The target is holo-[acyl-carrier-protein] synthase, a bacterial enzyme that activates acyl carrier protein by attaching its phosphopantetheine arm. The site is mostly helical, a surface where arginines mingle with aromatic and other oily side chains.

Target sequence: MIVGLGIDVARVDRIEDYLNRFGDRFIARVCTESEQREAARYSHTKSKANHLAGRIAAKEAASKALGTGFSGGVSWKDFEIVRQAGGCPLLRATGVAAQKMSQRGVSNVVLSISHDGGIAAAVVVFEGE

The binder is an antibody Fv, with a heavy chain (HC) and a light chain (LC).

Starting design: VH: DVQLQESGPSLVKPSQTLSLTCSVTGDSISSKKWSWIRKFPGNRLEYMGYVDSSGSIYYNPSLKSRISITRDTSKNQYYLDLNSVTTEDTATYYCANENMEYWGQGTLVTVSA VL: DIVLTQSPATLSVTPGNSVSLSCRASQSVQFDLHWYQQKSHESPRLLIKYAGFLNSGIPSRFSGSGSGTDFTLSINSVETEDFGMYFCQQSFSSHYTFGGGTKLEIK

The two are predicted to dock like this:
């Protein structure tokens, strides 16, 4: 049963601008330590921005699927995007986000990320039961 | 440290042109964006526009037919002209730097017959 | 125009308590949302830039969070100097807009 759904888009050029302004401080604000290490593997700001735009859209979509946004103790670092073998992204949750997901009966999370035309889009579905 | 200061008349009659000067010290106006903002009675803030490092301008669409922003890089000053004012243009006018980190102290301009 | 809606309009708080101020945008502004404080007879003071970066010289009891359409300014352990008006402002479009403000006052 679907118990939550979120969609979000992020513009790569805006993420690139944040990277130009704040560098690693921006990444550290929105990314877990594991995600920061993954982002550091991109040597060019444009490709790093493209990668991060997908991750940001995914976390925004997750916060919408939860119905909280980033409020009530839910933080950016409560969500982690993990790349599985074969390149499929997986969303993990910890902290307050995980507690609220458990309270809603979330047992599975489905994530899809797509890029085109300088935009990253992400969809997150929470399934229960 | 960047400092900005507004100067100009505090009283302007309806239908006249409101003209203000922003004097900048501690930075060059030739290299960045420089803004005008106003605050109406009742605490509503309105962004009016900017002039940038190339001399290009942006104007708030609601003001586009009446507003002019210009600069004199040799004096390190930029200017606001607002034509055909009405009492609804009564506000405190501020100048501010590109990121609106530094603001002038503000100057109250009253439009009254 | 991108409309920024701030709530509550007025917030009464006892010094020492913590508060959160809300700003909601009519469309996504990503991280291009900034917070200002304005006390009586003073110019606006930039507190938080790009949703969550503390401006130089601003006390660490101020913090910002959010992205897209929903943003929060938090003040941990409000001090008497913090009372005044708080505005959000977006720079996502060249047509910058401001929220209507939240008045923070002593309870």
């Amino acid at each position: 049963m679907i118990v939550g759904l979120g969609i979000d888009v992020a513009r790569v050029d805006r993420i690139e601008d944040y990277l130009n302004r704040f560098g690693d401080r921006f990444i550290a604000r929105v990314c877990t330590e594991s995600e920061q290490r993954e982002a550091a593997r991109y040597s060019h700001t444009k490709s790093k921005a493209n990668h991060l735009a997908g991750r940001i859209a995914a976390k925004e979509a997750a916060s919408k699927a939860l119905g909280t946004g980033f409020s009530g103790g839910v933080s950016w670092k409560d969500f982690e995007i993990v790349r599985q073998a074969g390149g499929c992204p997986l969303l993990r949750a910890t902290g307050v986000a995980a507690q609220k997901m458990s309270q809603r009966g979330v047992s599975n999370v489905v994530l899809s990320i797509s890029h085109d035309g300088g935009i990253a889009a992400a969809v997150v579905v929470f399934e229960g039961e | 440290d960047v400092q900005l200061q507004e100067s100009g008349p505090s009283l302007v009659k309806p239908s006249q042109t409101l003209s203000l000067t922003c004097s900048v010290t501690g930075d060059s106006i030739s290299s960045k964006k420089w803004s005008w903002i106003r605050k109406f009675p009742g605490n509503r803030l309105e962004y009016m526009g900017y002039v940038d490092s190339s001399g290009s301008i942006y104007y708030n669409p609601s003001l586009k037919s009446r507003i002019s922003i210009t600069r004199d890089t040799s004096k390190n000053q930029y200017y606001l002209d607002l034509n055909s004012v009405t009492t609804e243009d009564t506000a405190t006018y501020y100048c501010a730097n590109e990121n609106m980190e530094y603001w002038g102290q503000g100057t109250l301009v009253t439009v009254s017959a | 125009d991108i409309v920024l809606t701030q709530s509550p309009a007025t917030l009464s708080v006892t010094p020492g308590n913590s508060v959160s101020l809300s700003c909601r945008a009519s469309q996504s502004v990503q991280f291009d949302l900034h917070w200002y404080q304005q006390k009586s007879h003073e110019s606006p003071r930039l507190l938080i830039k790009y949703a969550g970066f503390l401006n130089s010289g601003i006390p660490s009891r101020f913090s910002g969070s959010g992205s897209g359409t929903d943003f929060t300014l938090s003040i941990n352990s409000v001090e008497t100097e913090d009372f005044g008006m708080y505005f959000c402002q977006q720079s996502f479009s060249s047509h910058y807009t401001f929220g209507g403000g939240t008045k923070l006052e002593i309870k």

Numbering is sequential along each chain, not an antibody scheme. Binder residues are marked HC or LC, and unmarked residues belong to the target. Every structure and binding outcome here is a computational prediction, not a measurement. Each candidate is built on the running best, initially the starting design, and compared with it.

## Candidate 1: LC D32P and F53Y

What happens with proline in CDR-L1 and tyrosine in CDR-L2?

Result: The candidate ranks worse, with no reliable binding pose. LC D32 normally forms a salt bridge with R14 and a hydrogen bond with Y18, which proline's side chain cannot replace. LC F53 lies against F22, R25, F26 and R29, where tyrosine adds a polar hydroxyl. Either change could be responsible.

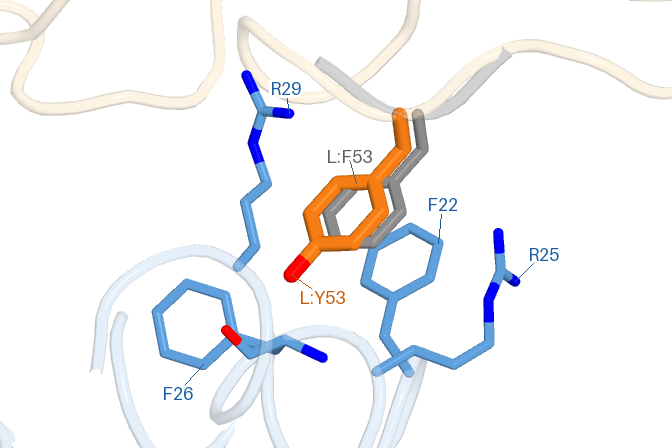
LC F53Y overlaid on the earlier pose, with the old side chain gray, the new one orange, and target F22, R25, F26 and R29 blue. In every panel, a dashed line is a polar contact in that particular model; the discussion ignores those that don't recur across predictions.

## Candidate 2: LC Y50W

How does a larger ring fare in this CDR-L2 position?

Result: Predicted binding is weaker. LC Y50 packs against Y18, R21 and F22 and hydrogen-bonds to R21. Tryptophan is bulkier and lacks the hydroxyl, so it may fit poorly, though its placement is uncertain.

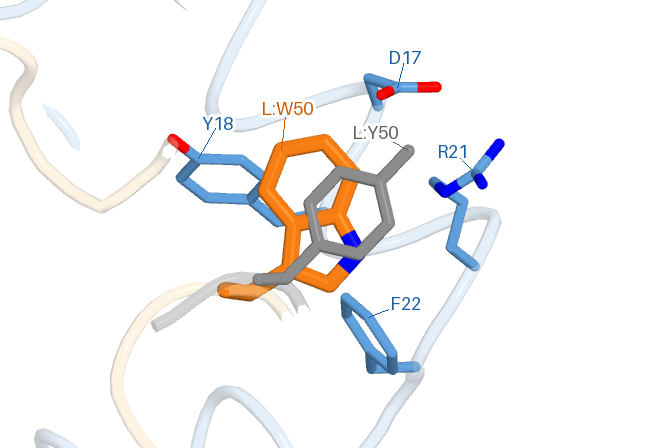
LC Y50W beside D17, Y18, R21 and F22.

## Candidate 3: LC Q30Y and Y50W

What if that tryptophan comes with a tyrosine in CDR-L1?

Result: This pair ranks worse and yields no dependable pose. LC Q30 rests against A10, R11 and R14, where tyrosine would be larger and stiffer. Since LC Y50W ranks worse alone, we learn little about LC Q30Y.

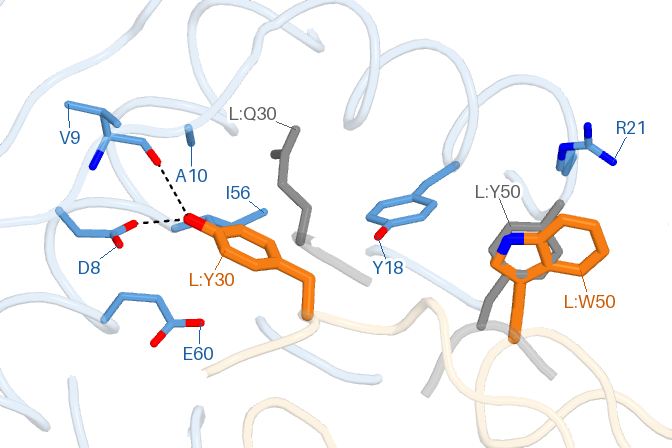
LC Q30Y and Y50W with target residues including A10, Y18, R21, I56 and E60.

## Candidate 4: LC F31D and Y50F

What follows when one ring becomes an acid and another loses its hydroxyl?

Result: Predicted affinity is lower, and the pose is unresolved. LC F31, in CDR-L1, sits among Y18, F26, V30, I56 and W76, with a backbone hydrogen bond to Y18. Burying a charge in that oily pocket is probably costly. LC Y50F also removes a hydroxyl able to bond with R21, and the effects cannot be separated.

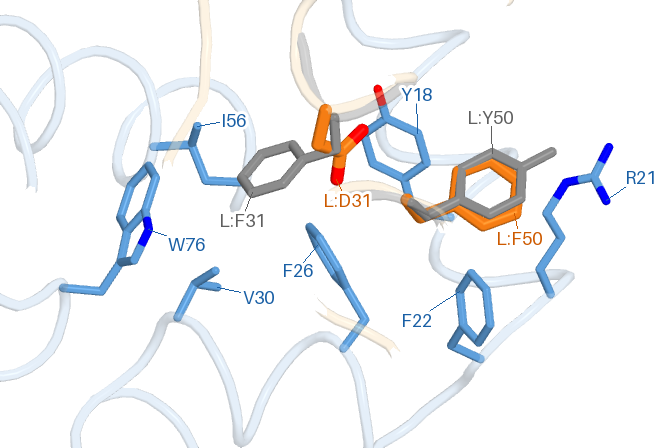
LC F31D and Y50F overlaid on the earlier pose, near Y18, R21, F22, F26 and W76.

## Candidate 5: LC G52P and F53V

How do proline and valine do side by side in CDR-L2?

Result: They rank worse, leaving no trustworthy pose. LC G52 only grazes R29, while LC F53 covers the patch around F22 and F26. Proline may strain the loop, or valine may be too short to cover the patch.

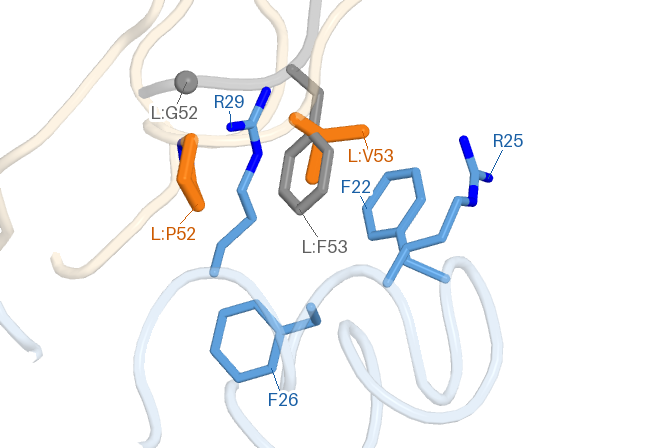
LC G52P and F53V beside F22, R25, F26 and R29.

## Candidate 6: HC K32H

What does histidine do in place of a CDR-H1 lysine?

Result: Predicted binding weakens. HC K32 has no consistent contact with the target, and the variant cannot be placed with confidence, so contacts do not explain this outcome.

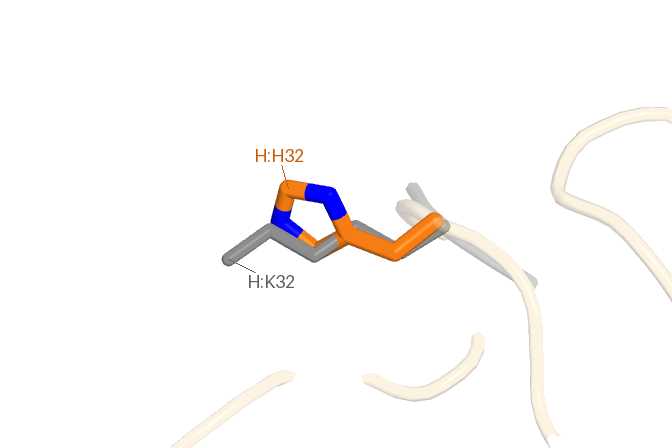
HC K32H overlaid on the earlier pose, with no target residue close enough to draw.

## Candidate 7: LC Y50R

How does arginine compare with tyrosine here?

Result: Arginine ranks worse, with an uncertain pose. It gives up the ring that lies against Y18 and F22 and would bring a positive charge near R21. Like LC Y50W, it suggests that this spot suits tyrosine's particular shape and hydroxyl.

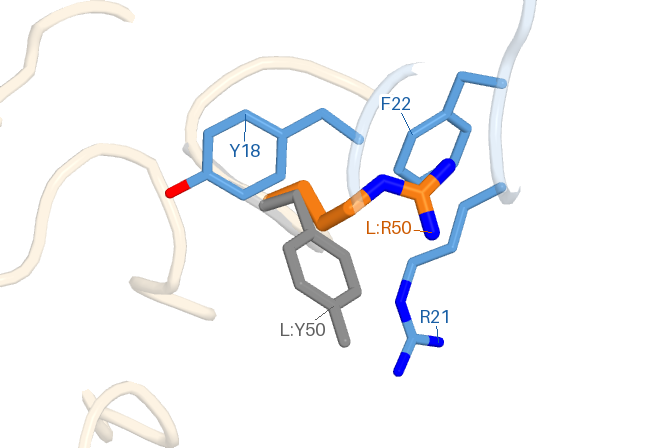
LC Y50R overlaid on the earlier pose, beside Y18, R21 and F22.

## Candidate 8: LC G52K

What happens when the CDR-L2 glycine becomes lysine?

Result: Predicted affinity drops, and no convincing pose emerges. The glycine's only contact is a faint one with R29, so repulsion between two positive side chains is a plausible cause.

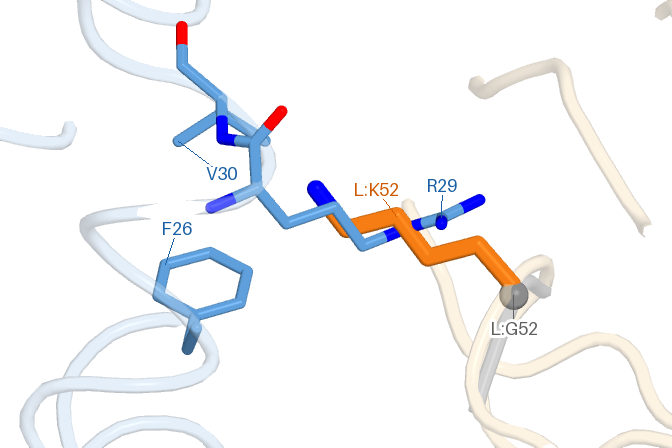
LC G52K overlaid on the earlier pose, near F26, R29 and V30.

## Candidate 9: LC F53L

What if this position stays oily but is no longer aromatic?

Result: Leucine ranks worse and gives no settled pose. Phenylalanine's flat face can pack against both the rings of F22 and F26 and the arginines R25 and R29. Hydrophobicity alone seems insufficient.

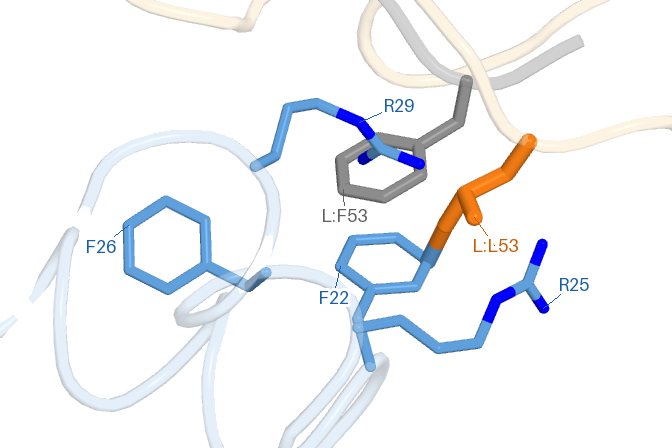
LC F53L among F22, R25, F26 and R29.

## Candidate 10: LC Y50W and F92K

How does the tryptophan fare alongside a lysine in CDR-L3?

Result: Predicted binding is weaker, and the pose is unclear. LC F92 packs against R11 and R14 and hydrogen-bonds to R14 through its backbone. Lysine could be repelled by both, but LC Y50W may account for the decline by itself.

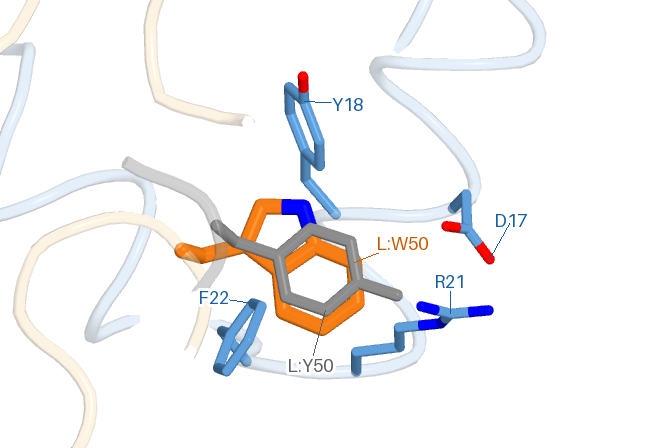
LC Y50W, one of the two substitutions, beside D17, Y18, R21 and F22.

## Candidate 11: LC F31W and F53W

What comes of enlarging both phenylalanines?

Result: The double tryptophan ranks worse, without a reliable pose. LC F31 already reaches from Y18 to W76, and LC F53 lies against F22 and F26. One or both sites may lack room for a larger ring.

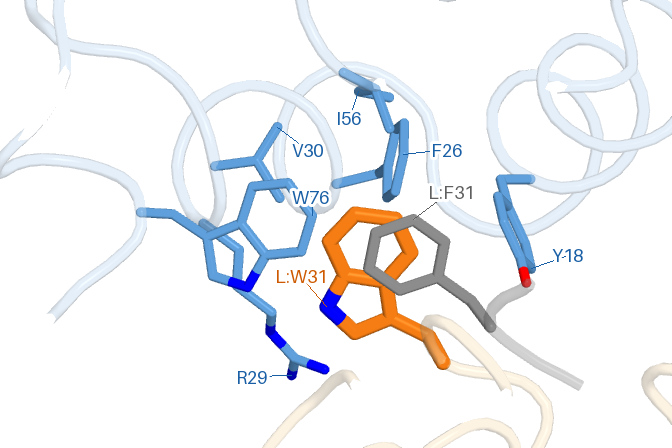
LC F31W, one of the two substitutions, among Y18, F26, R29, V30, I56 and W76.

## Candidate 12: LC D32Y

How does a ring compare with the CDR-L1 aspartate?

Result: Predicted affinity is lower. The pose is uncertain, but neutral tyrosine cannot keep the salt bridge to R14 and may disturb the hydrogen bond to Y18. Together with candidate 1, this suggests that the short acid matters.

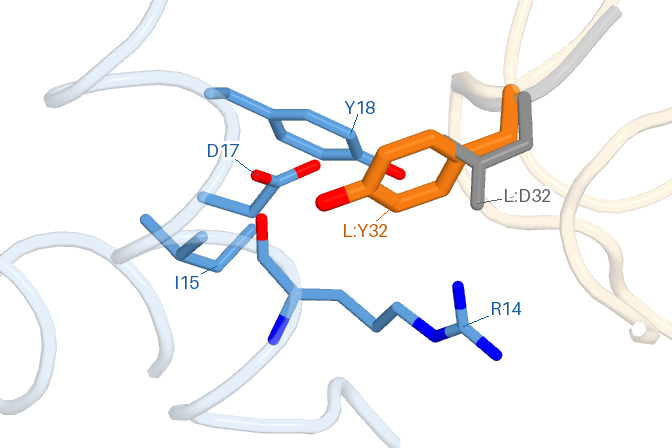
LC D32Y overlaid on the earlier pose, near R14, I15, D17 and Y18.

## Candidate 13: LC Q30M

What does methionine do in place of the CDR-L1 glutamine?

Result: It ranks far better and becomes the running best. Where glutamine packs against A10, R11 and R14, methionine lightly brushes R14, I15, Y18, I56 and E60. A flexible, nonpolar chain may suit this partly oily recess better than an amide, though such faint contacts hardly explain so large a gain.

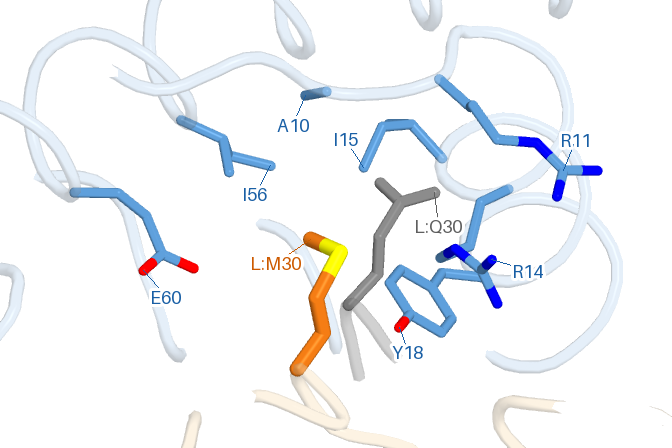
LC Q30M among A10, R11, R14, I15, Y18, I56 and E60.

## Candidate 14: LC Y50W and F92K

How does this pair behave with LC M30 in place?

Result: Predicted binding is far weaker, with no credible pose. The changes replace LC Y50, which contacts Y18, R21 and F22, and LC F92, which here packs against R14 and bonds to it through the backbone. Methionine does not rescue the pair, and lysine's share remains unknown.

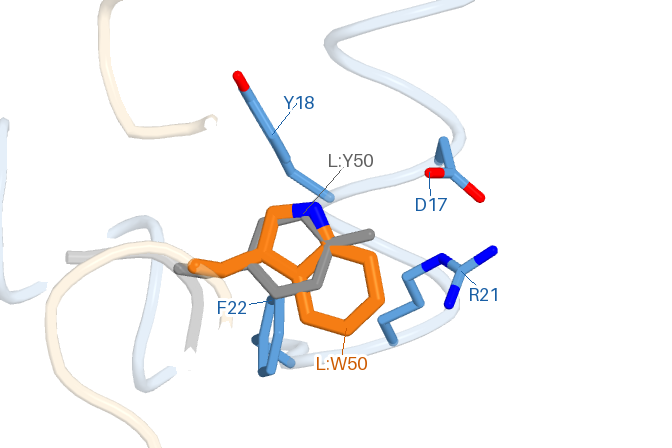
LC Y50W from this pair, shown with D17, Y18, R21 and F22.

## Candidate 15: HC W34S and N99D

What happens with serine in CDR-H1 and aspartate in CDR-H3?

Result: Predicted affinity is higher, and both substitutions join the running best. HC N99 only skims R21, whereas HC D99 forms a salt bridge with it. Neither tryptophan nor serine at HC 34 contacts the target consistently. The new charge pair is a plausible explanation, but neither change is tested alone.

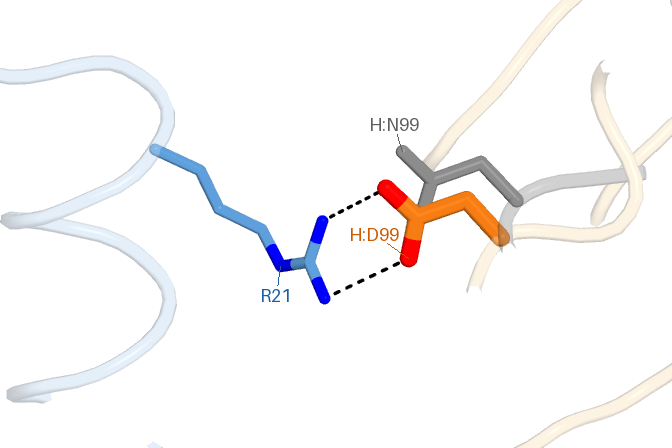
HC N99D, one of the two substitutions, beside R21.

## Candidate 16: LC F92Y

What does an added hydroxyl do in CDR-L3?

Result: The ranking is about the same, so the running best keeps phenylalanine. Both rings pack against R14, and both residues bond to it through the backbone. A hydrogen bond also appears between LC S28 and E60, without a clear benefit.

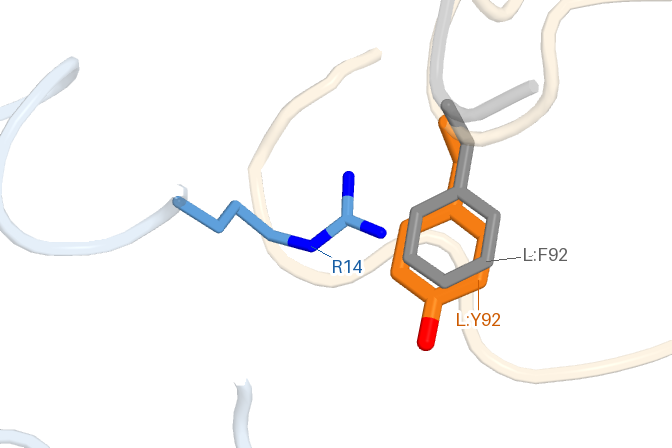
LC F92Y beside R14.

## Candidate 17: LC G52L

How does leucine fare in place of the CDR-L2 glycine?

Result: Predicted binding is far stronger, and this becomes the running best. Glycine's faint touch on R29 gives way to packing and a backbone hydrogen bond. Leucine can probably lie along the arginine's hydrocarbon stem without lysine's charge or proline's backbone constraint, although those two are tested in an earlier background.

Elsewhere, LC M30 gains packing against A10, R11 and I15. Three hydrogen bonds disappear: LC Y50's backbone to R29, LC S67 to W76, and LC F92's backbone to R14. The improved packing appears to outweigh them.

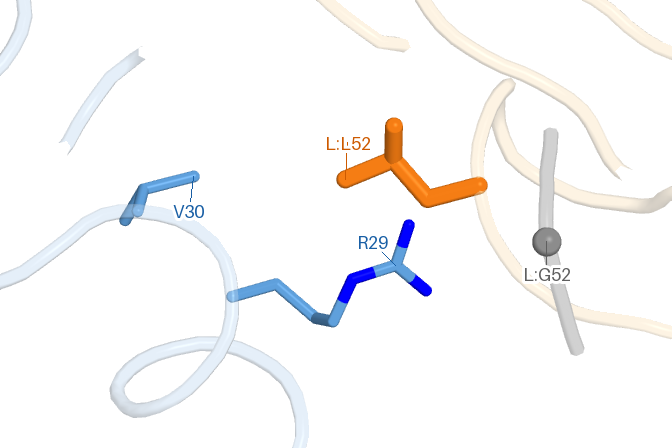
LC G52L beside R29 and V30.

## What this target wants

The best design overall is candidate 17, carrying LC Q30M, LC G52L, HC W34S and HC N99D. It ranks far better than the start, and its interface is predicted with confidence.

Final design: VH: DVQLQESGPSLVKPSQTLSLTCSVTGDSISSKKSSWIRKFPGNRLEYMGYVDSSGSIYYNPSLKSRISITRDTSKNQYYLDLNSVTTEDTATYYCANEDMEYWGQGTLVTVSA VL: DIVLTQSPATLSVTPGNSVSLSCRASQSVMFDLHWYQQKSHESPRLLIKYALFLNSGIPSRFSGSGSGTDFTLSINSVETEDFGMYFCQQSFSSHYTFGGGTKLEIK

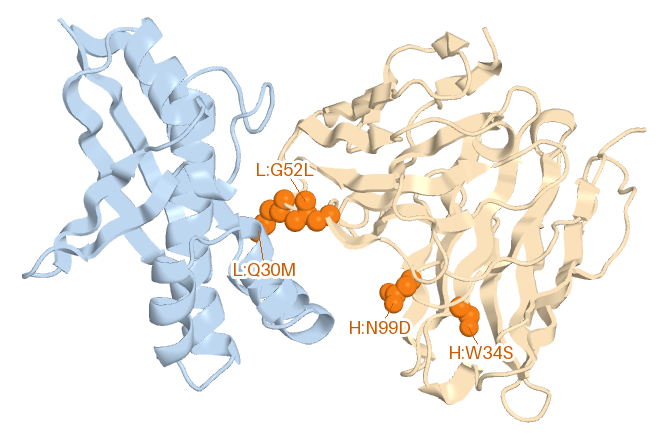
The final complex, with the target pale blue, the binder pale orange, and side chains that differ from the start as orange spheres.

The predictions favor an interface carried mainly by the light chain, with an aromatic core: LC F31 in the pocket of Y18, F26, V30 and W76, LC Y50 against Y18, R21 and F22, and LC F53 over F22, R25, F26 and R29. At LC 92, phenylalanine and tyrosine serve about equally against R14.

Around that core, the largest predicted gains come from nonpolar, non-aromatic side chains: methionine at LC 30, near A10 and I15, and leucine at LC 52, against R29. Acids pair with arginines, LC D32 with R14 and HC D99 with R21, though the latter arrives together with HC W34S. In the framework, LC K49 packs against F22 and LC S67 hydrogen-bonds to E60, but neither is varied.

The predictions argue against positive charges at LC 50 or 52, replacing LC D32 with a neutral residue, tryptophan at LC 50, leucine at LC 53 and, for unclear reasons, histidine at HC 32. They favor keeping the core rings as they are and adding oily packing and complementary charge around them.